# A minibinder against a YhgA-like protein

Our target is a bacterial protein with a YhgA-like domain, annotated as a putative transposase. The site lies on helices near its C-terminus, where nonpolar side chains and glycines sit among charged residues. Keep in mind that every structure and binding effect here is computed, and none is measured.

Here is the target: MKLSKICSMNNENTSTSSMNDVSNPHDKLFRETWSNLENARSFLHHYLPHDVLRLMDLDTLEISKDSFVEKELSDYYSDMLYKVMLSGKPGFVHVLFEHKSYYDKHVHLQILEYMVKIWRLFIKQQKKKKEALPIVIPLLICHGKRSWPEDKVRLSSFLSGPVDELSGYIPDFGFQLHDLTRFTDKDIKGTVMARVVLLLFKHVFDPDLQKKLPAILSLMKSLMEKETGLQYLETVLRYLFNTMDDISAEAIREVAEQALSAKEGEYIMTLAERLRKEGEIRGEIRGKLEGKLEGKLEGKLEGKLEGLMDAIELGMILKFPDQVDQVMAEVKKIKDLDTLIKIKEAIKTAKDVSEIL

And here is our starting minibinder, 82 residues long: GAPNFTASDARRALIAAARGDDEEVARFIRILGGESPLFERALRLARRAGEFYGRREIEDILNSFSEEELERLAERVRREAQ

Predicted starting complex, target first:
């Protein structure tokens, strides 16, 4: 099989729903919780400042199916877009959820890019071709091991130079930040579903999560008499099994018996057995895919290193042709990709071979 | 010899090689009209680096070199093709 066919298999658009479900449990739990209008309305009510809420008509809240997070960032971010009337004018709240403690100091550029994309979508969808742009309120929710710097919620805090003197040229904005690492459990508010999810997200990287599960699951007690409550419990269990390496069905059963009832504990064991069987099937499929991916990745890394060495040699031919073989003898001893990239960049500006190695 | 093979021809040929455009590379080989081991080495490296490292990366490298640097290559290539 030619290398180009292998690369095409990697670029083919496979059904992403099943792969996204397995590979991004944080996103799935997030979307199942906040794609519910009651949960979304309650969430915005508790987490937006009073000054903003006074201007917002939550009865007009609508959930958009549009998502702006790029595929390359989908392991790190999820988003939801909400439409809402602000003092009688159309507006948006764009919620960005940051997974896995991924801190990107350029997140302000990312949020600005999403605001622009939302505006472009709004213009495209206008039937009356009005040119007034709606206000977009960005909201960032993050969790993990590292806290967000509180003094870095405005774009201007990211810029260098005389920001105050040149403020007229700066498209400054801020986002609403909710860093769950700074919350106590009692600070978590909202509907039962939203509080469960936020508490799970807050503690998912905490070694004490199993100790907190009884309190978290007990919040669901009022939901267990409804079919939607049982369905949401399944969603929660799938999240736990996909994010916690050392959790057992027996531990969850004990928690469920304490927090809910013996009846729900028995139901949870039946559900956990079904999920275990699904996990074994997915594990078998994942093992086959991971073996193929590891083989492709190993070969691709070797090819990337060889290609980079070829690029260095080409640069040497163009700039220092009498010393190509001398330099390449030393370059071939280097196995570190970052070092080779630095050598490639140095060739562009070097005046002498000594500046390259 | 190859009196019409220019620095621009060399740059364009190497970019075409990096893109895997064999027909365009063959056109520049005809313009050269002879064999140049240096040019063949450079074309092979550009093709492999474009395929396995990155086409845009190689184009950026090739576009970063001055006309003087490329003219020296083109001059050596023309000399070898004689």
């Amino acid at each position: 099989m030619k290398l180009s066919k292998i690369c095409s298999m990697n670029n083919e658009n496979t059904s992403t729903s099943s792969m996204n479900d397995v590979s991004n449990p944080h996103d799935k739990l997030f979307r199942e919780t906040w794609s519910n209008l009651e949960n979304a309305r309650s969430f915005l009510h508790h987490y937006l400042p009073h000054d903003v809420l006074r201007l917002m008509d939550l009865d007009t809240l609508e959930i958009s199916k549009d998502s702006f997070v790029e595929k390359e960032l989908s392991d790190y971010y999820s988003d939801m877009l909400y439409k809402v009337m602000l003092s009688g004018k159309p507006g948006f709240v764009h919620v960005l959820f940051e997974h896995k403690s991924y801190y990107d100091k350029h997140v302000h550029l990312q949020i600005l890019e999403y605001m622009v994309k939302i505006w472009r979508l709004f213009i495209k969808q206008q039937k009356k071709k009005k040119e007034a742009l709606p206000i977009v309120i960005p909201l960032l929710i993050c969790h993990g091991k590292r806290s967000w710097p509180e003094d870095k919620v405005r774009l201007s805090s990211f810029l260098s130079g005389p920001v105050d003197e040149l403020s007229g040229y700066i498209p400054d904005f801020g986002f609403q930040l909710h860093d769950l690492t700074r919350f106590t459990d009692k600070d978590i508010k909202g509907t039962v579903m939203a509080r469960v999810v936020l508490l799970l997200f807050k503690h998912v990287f905490d070694p004490d999560l199993q100790k907190k599960l009884p309190a978290i699951l007990s919040l669901m007690k009022s939901l267990m008499e409804k079919e939607t409550g049982l369905q949401y419990l399944e969603t929660v269990l799938r999240y736990l099994f996909n994010t916690m390496d050392d959790i057992s069905a027996e531990a969850i059963r004990e928690v469920a018996e304490q927090a809910l009832s013996a009846k729900e504990g028995e139901y949870i064991m039946t559900l956990a057995e079904r999920l275990r069987k699904e996990g074994e099937i997915r594990g078998e499929i994942r093992g086959k895919l991971e073996g193929k991916l590891e083989g492709k990745l190993e070969g691709k890394l070797e090819g990337k290193l060889e290609g980079l060495m070829d690029a260095i040699e080409l640069g040497m031919i163009l700039k220092f042709p009498d010393q190509v073989d001398q330099v390449m003898a030393e370059v071939k001893k280097i196995k570190d990709l970052d070092t080779l990239i630095k050598i490639k960049e140095a060739i562009k500006t070097a005046k002498d071979v000594s500046e390259i190695l | 010899g190859a009196p019409n093979f220019t620095a621009s021809d060399a740059r364009r040929a190497l970019i075409a090689a990096a893109r895997g455009d064999d027909e365009e590379v063959a056109r520049f080989i005809r313009i050269l009209g002879g064999e140049s081991p240096l040019f063949e080495r450079a074309l092979r490296l550009a093709r492999r680096a474009g395929e396995f490292y990155g086409r845009r990366e190689i184009e950026d490298i090739l576009n970063s070199f001055s006309e003087e640097e490329l003219e020296r290559l083109a001059e050596r290539v023309r000399r070898e093709a004689q």

The binder's helix 3 runs along the target from Gly303 to Ile317. Its helix 4 reaches target Ala311 and Lys344, while the following loop and helix 5 meet target Leu318 and Lys319. We compare each candidate with the parent, meaning the best design so far.

## Around target Leu318 and Lys319

We begin with L14I in helix 1, where binder Leu14 only grazes target Leu314 and Leu318. The predicted effect on binding: essentially none. The pose shifts, Ile14 rests against target Leu314, and binder Leu62 picks up target Leu318. These similar side chains seem to serve equally well, and we keep the parent.

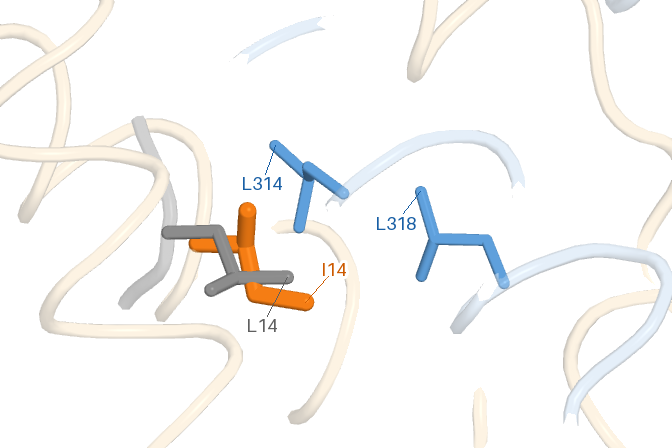
L14I beside target Leu314 and Leu318, with the old side chain in gray, the new one in orange and target residues in blue. These views use one predicted model apiece and draw its polar contacts as dashes; the description keeps to bonds found in a majority of the models.

Next is E69F in helix 5, where binder Glu69 forms a salt bridge with target Lys319. The computed outcome for engagement of the target is no real change. Phe69 lies against that same lysine, and binder Phe65 gains a contact with target Ile347. The packing may repay the lost charge pair, but Glu69 stays.

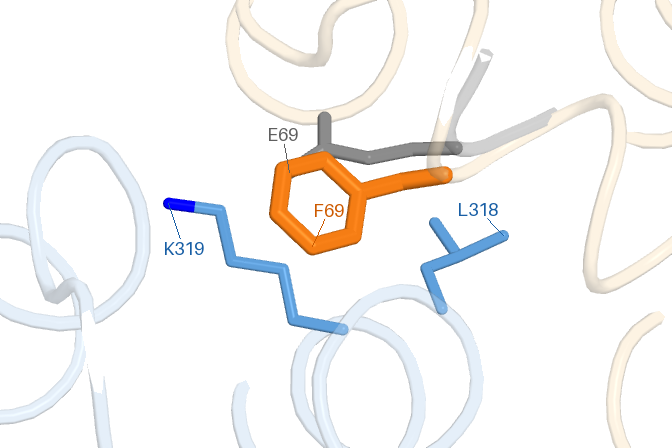
E69F with target Leu318 and Lys319.

A turn along the helix, binder Leu73 leans on target Leu318. If we introduce L73F, binding is predicted to improve. Phe73 spans both Ile317 and Leu318 of the target, and in the shifted pose binder Leu14 meets target Leu318 while binder Glu69 presses against target Lys319. The larger ring probably covers this nonpolar patch more fully. We carry L73F forward.

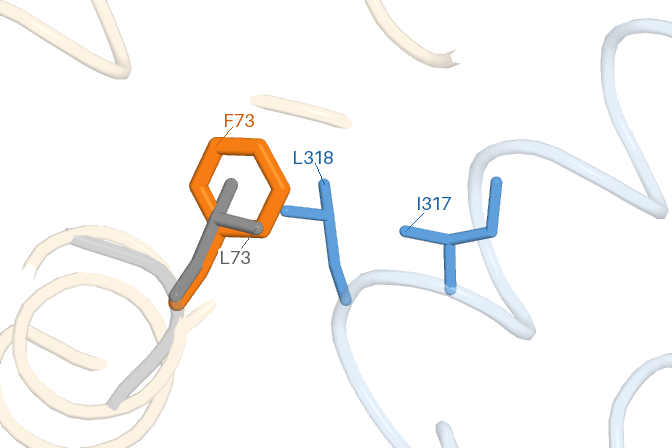
L73F with target Ile317 and Leu318, the old binder superimposed on the new pose.

From this new parent we build L70M, at a binder leucine that just brushes target Leu318. The candidate is modelled as neither stronger nor weaker. Met70 does settle against Leu318 as the pose moves, but with binder Phe73 already there, extra contact may add little. We keep Leu70.

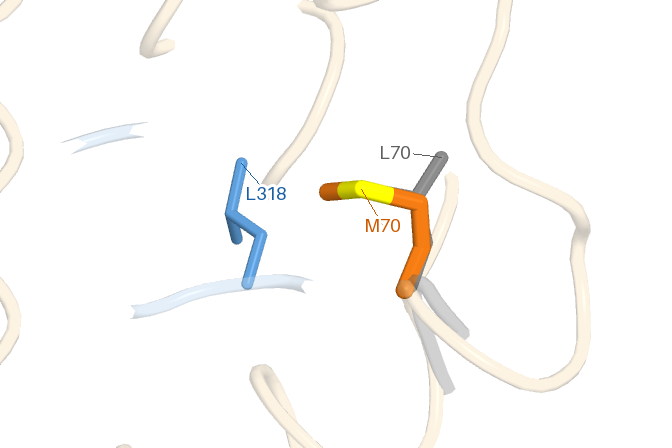
L70M next to target Leu318.

## On and beside binder helix 3

Now take A49E in helix 3, where binder Ala49 sits against target Asp310 and Ala311. The prediction for binding: unfavorable. Glu49 finds no lasting partner, and the binder moves. Its Phe52 leaves target Gly303, and its Tyr53 trades target Gly307 and Leu308 for Lys300. A longer, negative side chain probably fits poorly so close to an aspartate, so Ala49 remains.

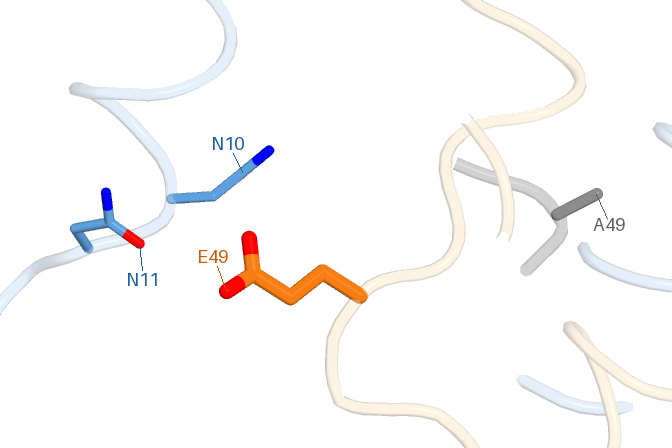
A49E with target Asn10 and Asn11, the old binder superimposed on the new pose.

Over in helix 2, I29V shortens binder Ile29, which has no consistent contact with the target. The expected outcome is much the same binding. Although the pose shifts, Val29 makes no regular contact either, which may be why the missing carbon matters little. The parent stands.

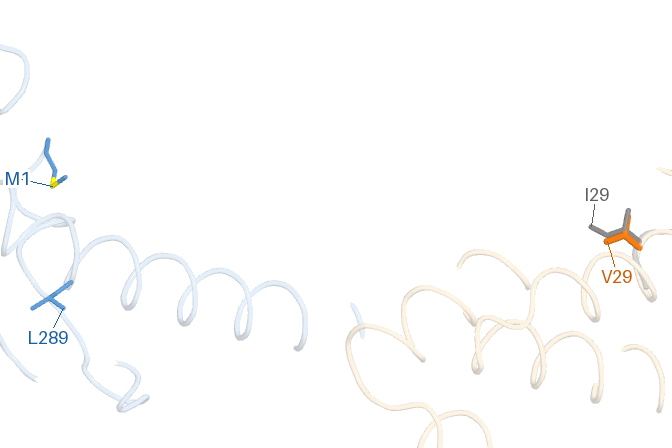
I29V with target Met1 and Leu289.

Back in helix 3, binder Arg48 lies against target Asp310 and forms a salt bridge with it. If we make R48K, binding is predicted to stay about the same. Lys48 preserves both interactions through a shift in pose, suggesting that either long, positive side chain can do this job. We retain the arginine.

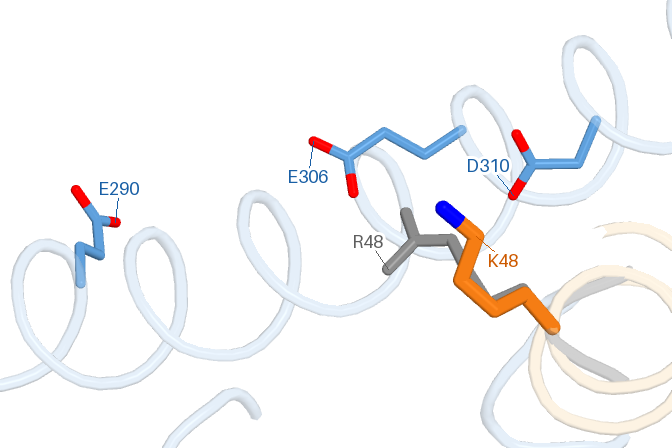
R48K with target Glu290, Glu306 and Asp310.

Its neighbor, binder Arg47, has no stable partner on the target. We build R47I from the parent, and this candidate is the weaker binder in the prediction. Ile47 now touches target Ile285, binder Ile29 reaches target Ile281, and binder Arg30 meets target Glu278 while approaching the like charge of target Arg238. All of these lie outside the original site, so an exposed nonpolar group may be encouraging a poorer placement. Arg47 stays.

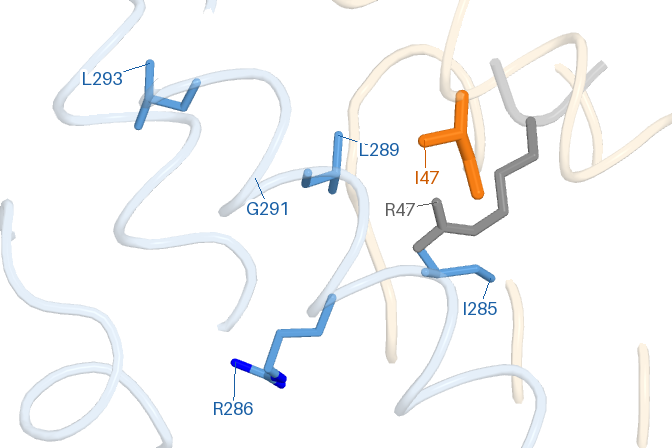
R47I with target Ile285, Arg286, Leu289, Gly291 and Leu293.

R44K changes another helix 3 arginine that makes no persistent target contact. The computed effect on binding: nothing appreciable. The pose moves, but Lys44 is also unengaged. Keeping the charge at a position outside the interface plausibly disturbs little, and the parent is unchanged.

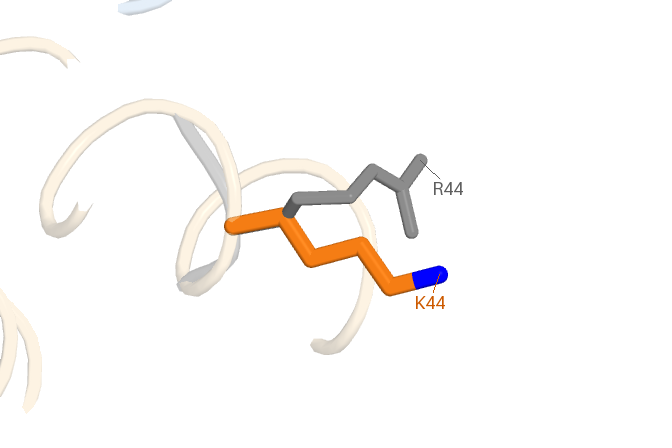
R44K with the old binder superimposed on the new pose and no target residue near enough to draw.

## Where helices 3 and 4 meet the target

In helix 4, D60Q removes the charge from binder Asp60, which only skims target Lys348. For engagement of the target, the modelled outcome is no meaningful change. Gln60 holds no regular contact in the shifted pose. The aspartate's glancing interaction apparently contributes little, and we leave Asp60 in place.

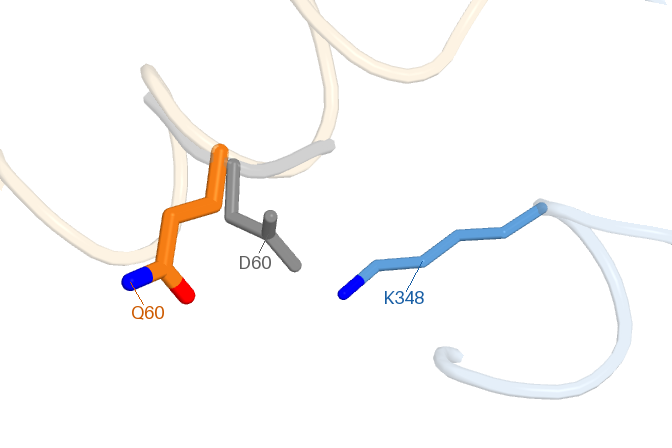
D60Q near target Lys348.

Next door, binder Glu59 has no sustained contact with the target. If E59D goes in, binding is expected to hold roughly level. The pose shifts, and Asp59 likewise lacks a partner, so the length of this acidic side chain seems unimportant. We stay with Glu59.

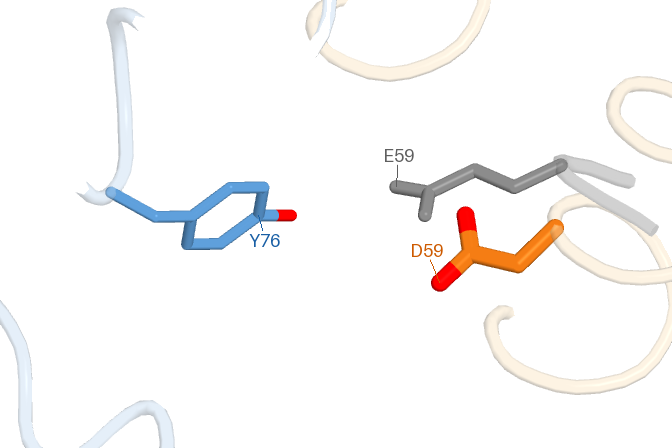
E59D with target Tyr76.

Returning to helix 3, we find binder Leu45 nestled against target Asp310, Glu313 and Leu314. The L45G candidate, built from the parent, is predicted to be a far weaker binder. Gly45 scarcely reaches Asp310, and the binder repositions, its Arg47 pairing with target Glu290 and its Phe52 meeting target Leu297. Removing the side chain likely leaves a gap in the interface, and glycine may also loosen the helix. We keep Leu45.

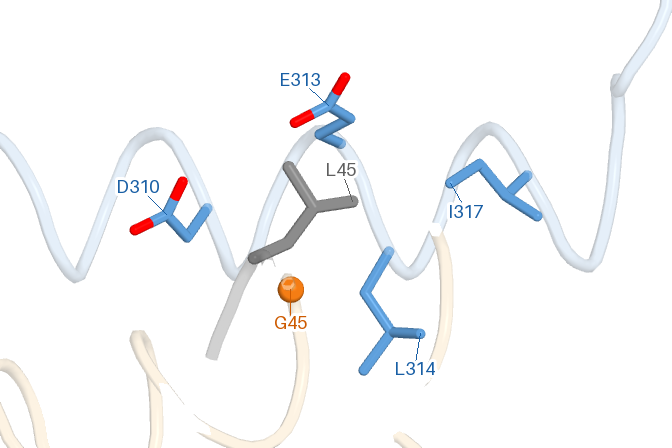
L45G with target Asp310, Glu313, Leu314 and Ile317.

Now consider I58M in helix 4, where binder Ile58 rests on target Ala311. The predicted effect on binding: favorable. Met58 touches the same alanine, while the pose shifts and some contacts disappear: binder Leu38 with target Ile317, binder Phe52 with target Gly303, and the salt bridge from binder Arg41 to target Asp325. These contacts do not explain the gain, though an unbranched, flexible side chain might fit more comfortably over the alanine. I58M joins L73F in the parent.

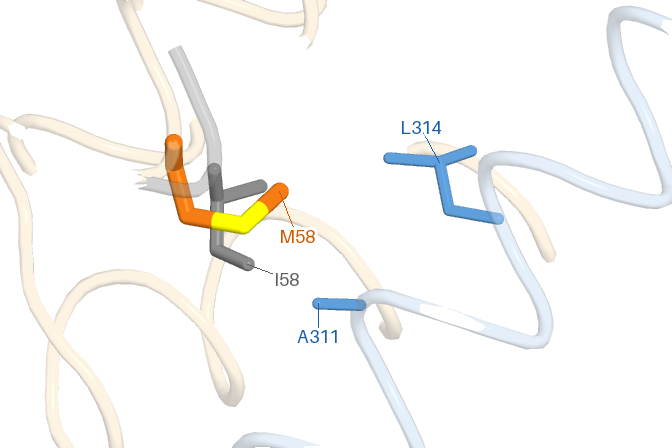
I58M with target Ala311 and Leu314.

A turn away, I61F replaces binder Ile61, which in this parent lies against target Lys344 and Lys348. The computed outcome for binding is a large improvement. Phe61 keeps both lysines and adds target Gly315 and Ile347. As the pose adjusts, binder Leu62 meets target Leu314, and binder Asp60 loses its salt bridge with target Lys348 but also moves away from the like charge of target Glu345. Because glycine has no side chain, Gly315 probably leaves a hollow that the ring can fill, flanked by the isoleucine and the lysines' hydrocarbon stems. We carry I61F forward.

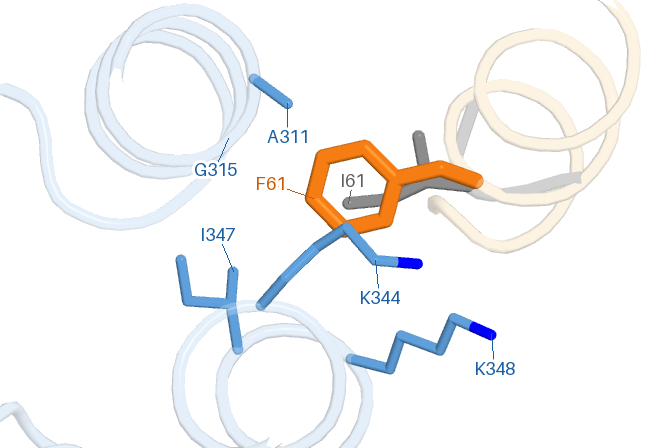
I61F with target Ala311, Gly315, Lys344, Ile347 and Lys348, the old binder superimposed on the new pose.

## The interface as a whole

Our best design combines L73F, I58M and I61F. It is predicted to bind far better than the start, and its interface is modelled with confidence.

Here is its sequence: GAPNFTASDARRALIAAARGDDEEVARFIRILGGESPLFERALRLARRAGEFYGRREMEDFLNSFSEEELERFAERVRREAQ

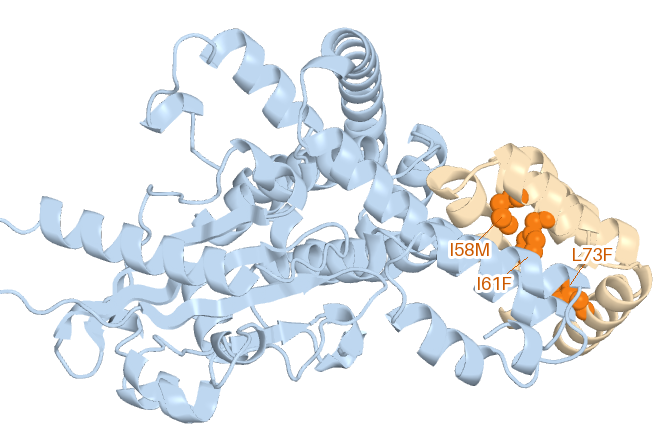
The final complex, with the target in pale blue, the binder in pale orange and the side chains changed from the start as orange spheres.

So what does this target want? The predictions favor generous nonpolar coverage of its helices. The clearest case is a phenylalanine at binder position 61, over target Gly315 and Ile347. They also favor phenylalanine at 73, across target Ile317 and Leu318, and methionine at 58, against target Ala311.

On binder helix 3, they favor keeping the bulk of Leu45 against target Leu314 and the small Ala49 beside target Asp310. Around this core, binder Arg41, Arg48 and Glu69 pair with target Glu313, Asp310 and Lys319, respectively. There is some latitude here, since lysine serves about as well at 48, and phenylalanine at 69.

The predictions argue against glycine at binder position 45, glutamate at 49, and isoleucine in place of the arginine at 47. They also remind us that a new contact need not help, as at positions 14 and 70. The added packing they favor comes from rings that keep their position's existing partners and extend onto the nonpolar surface next door.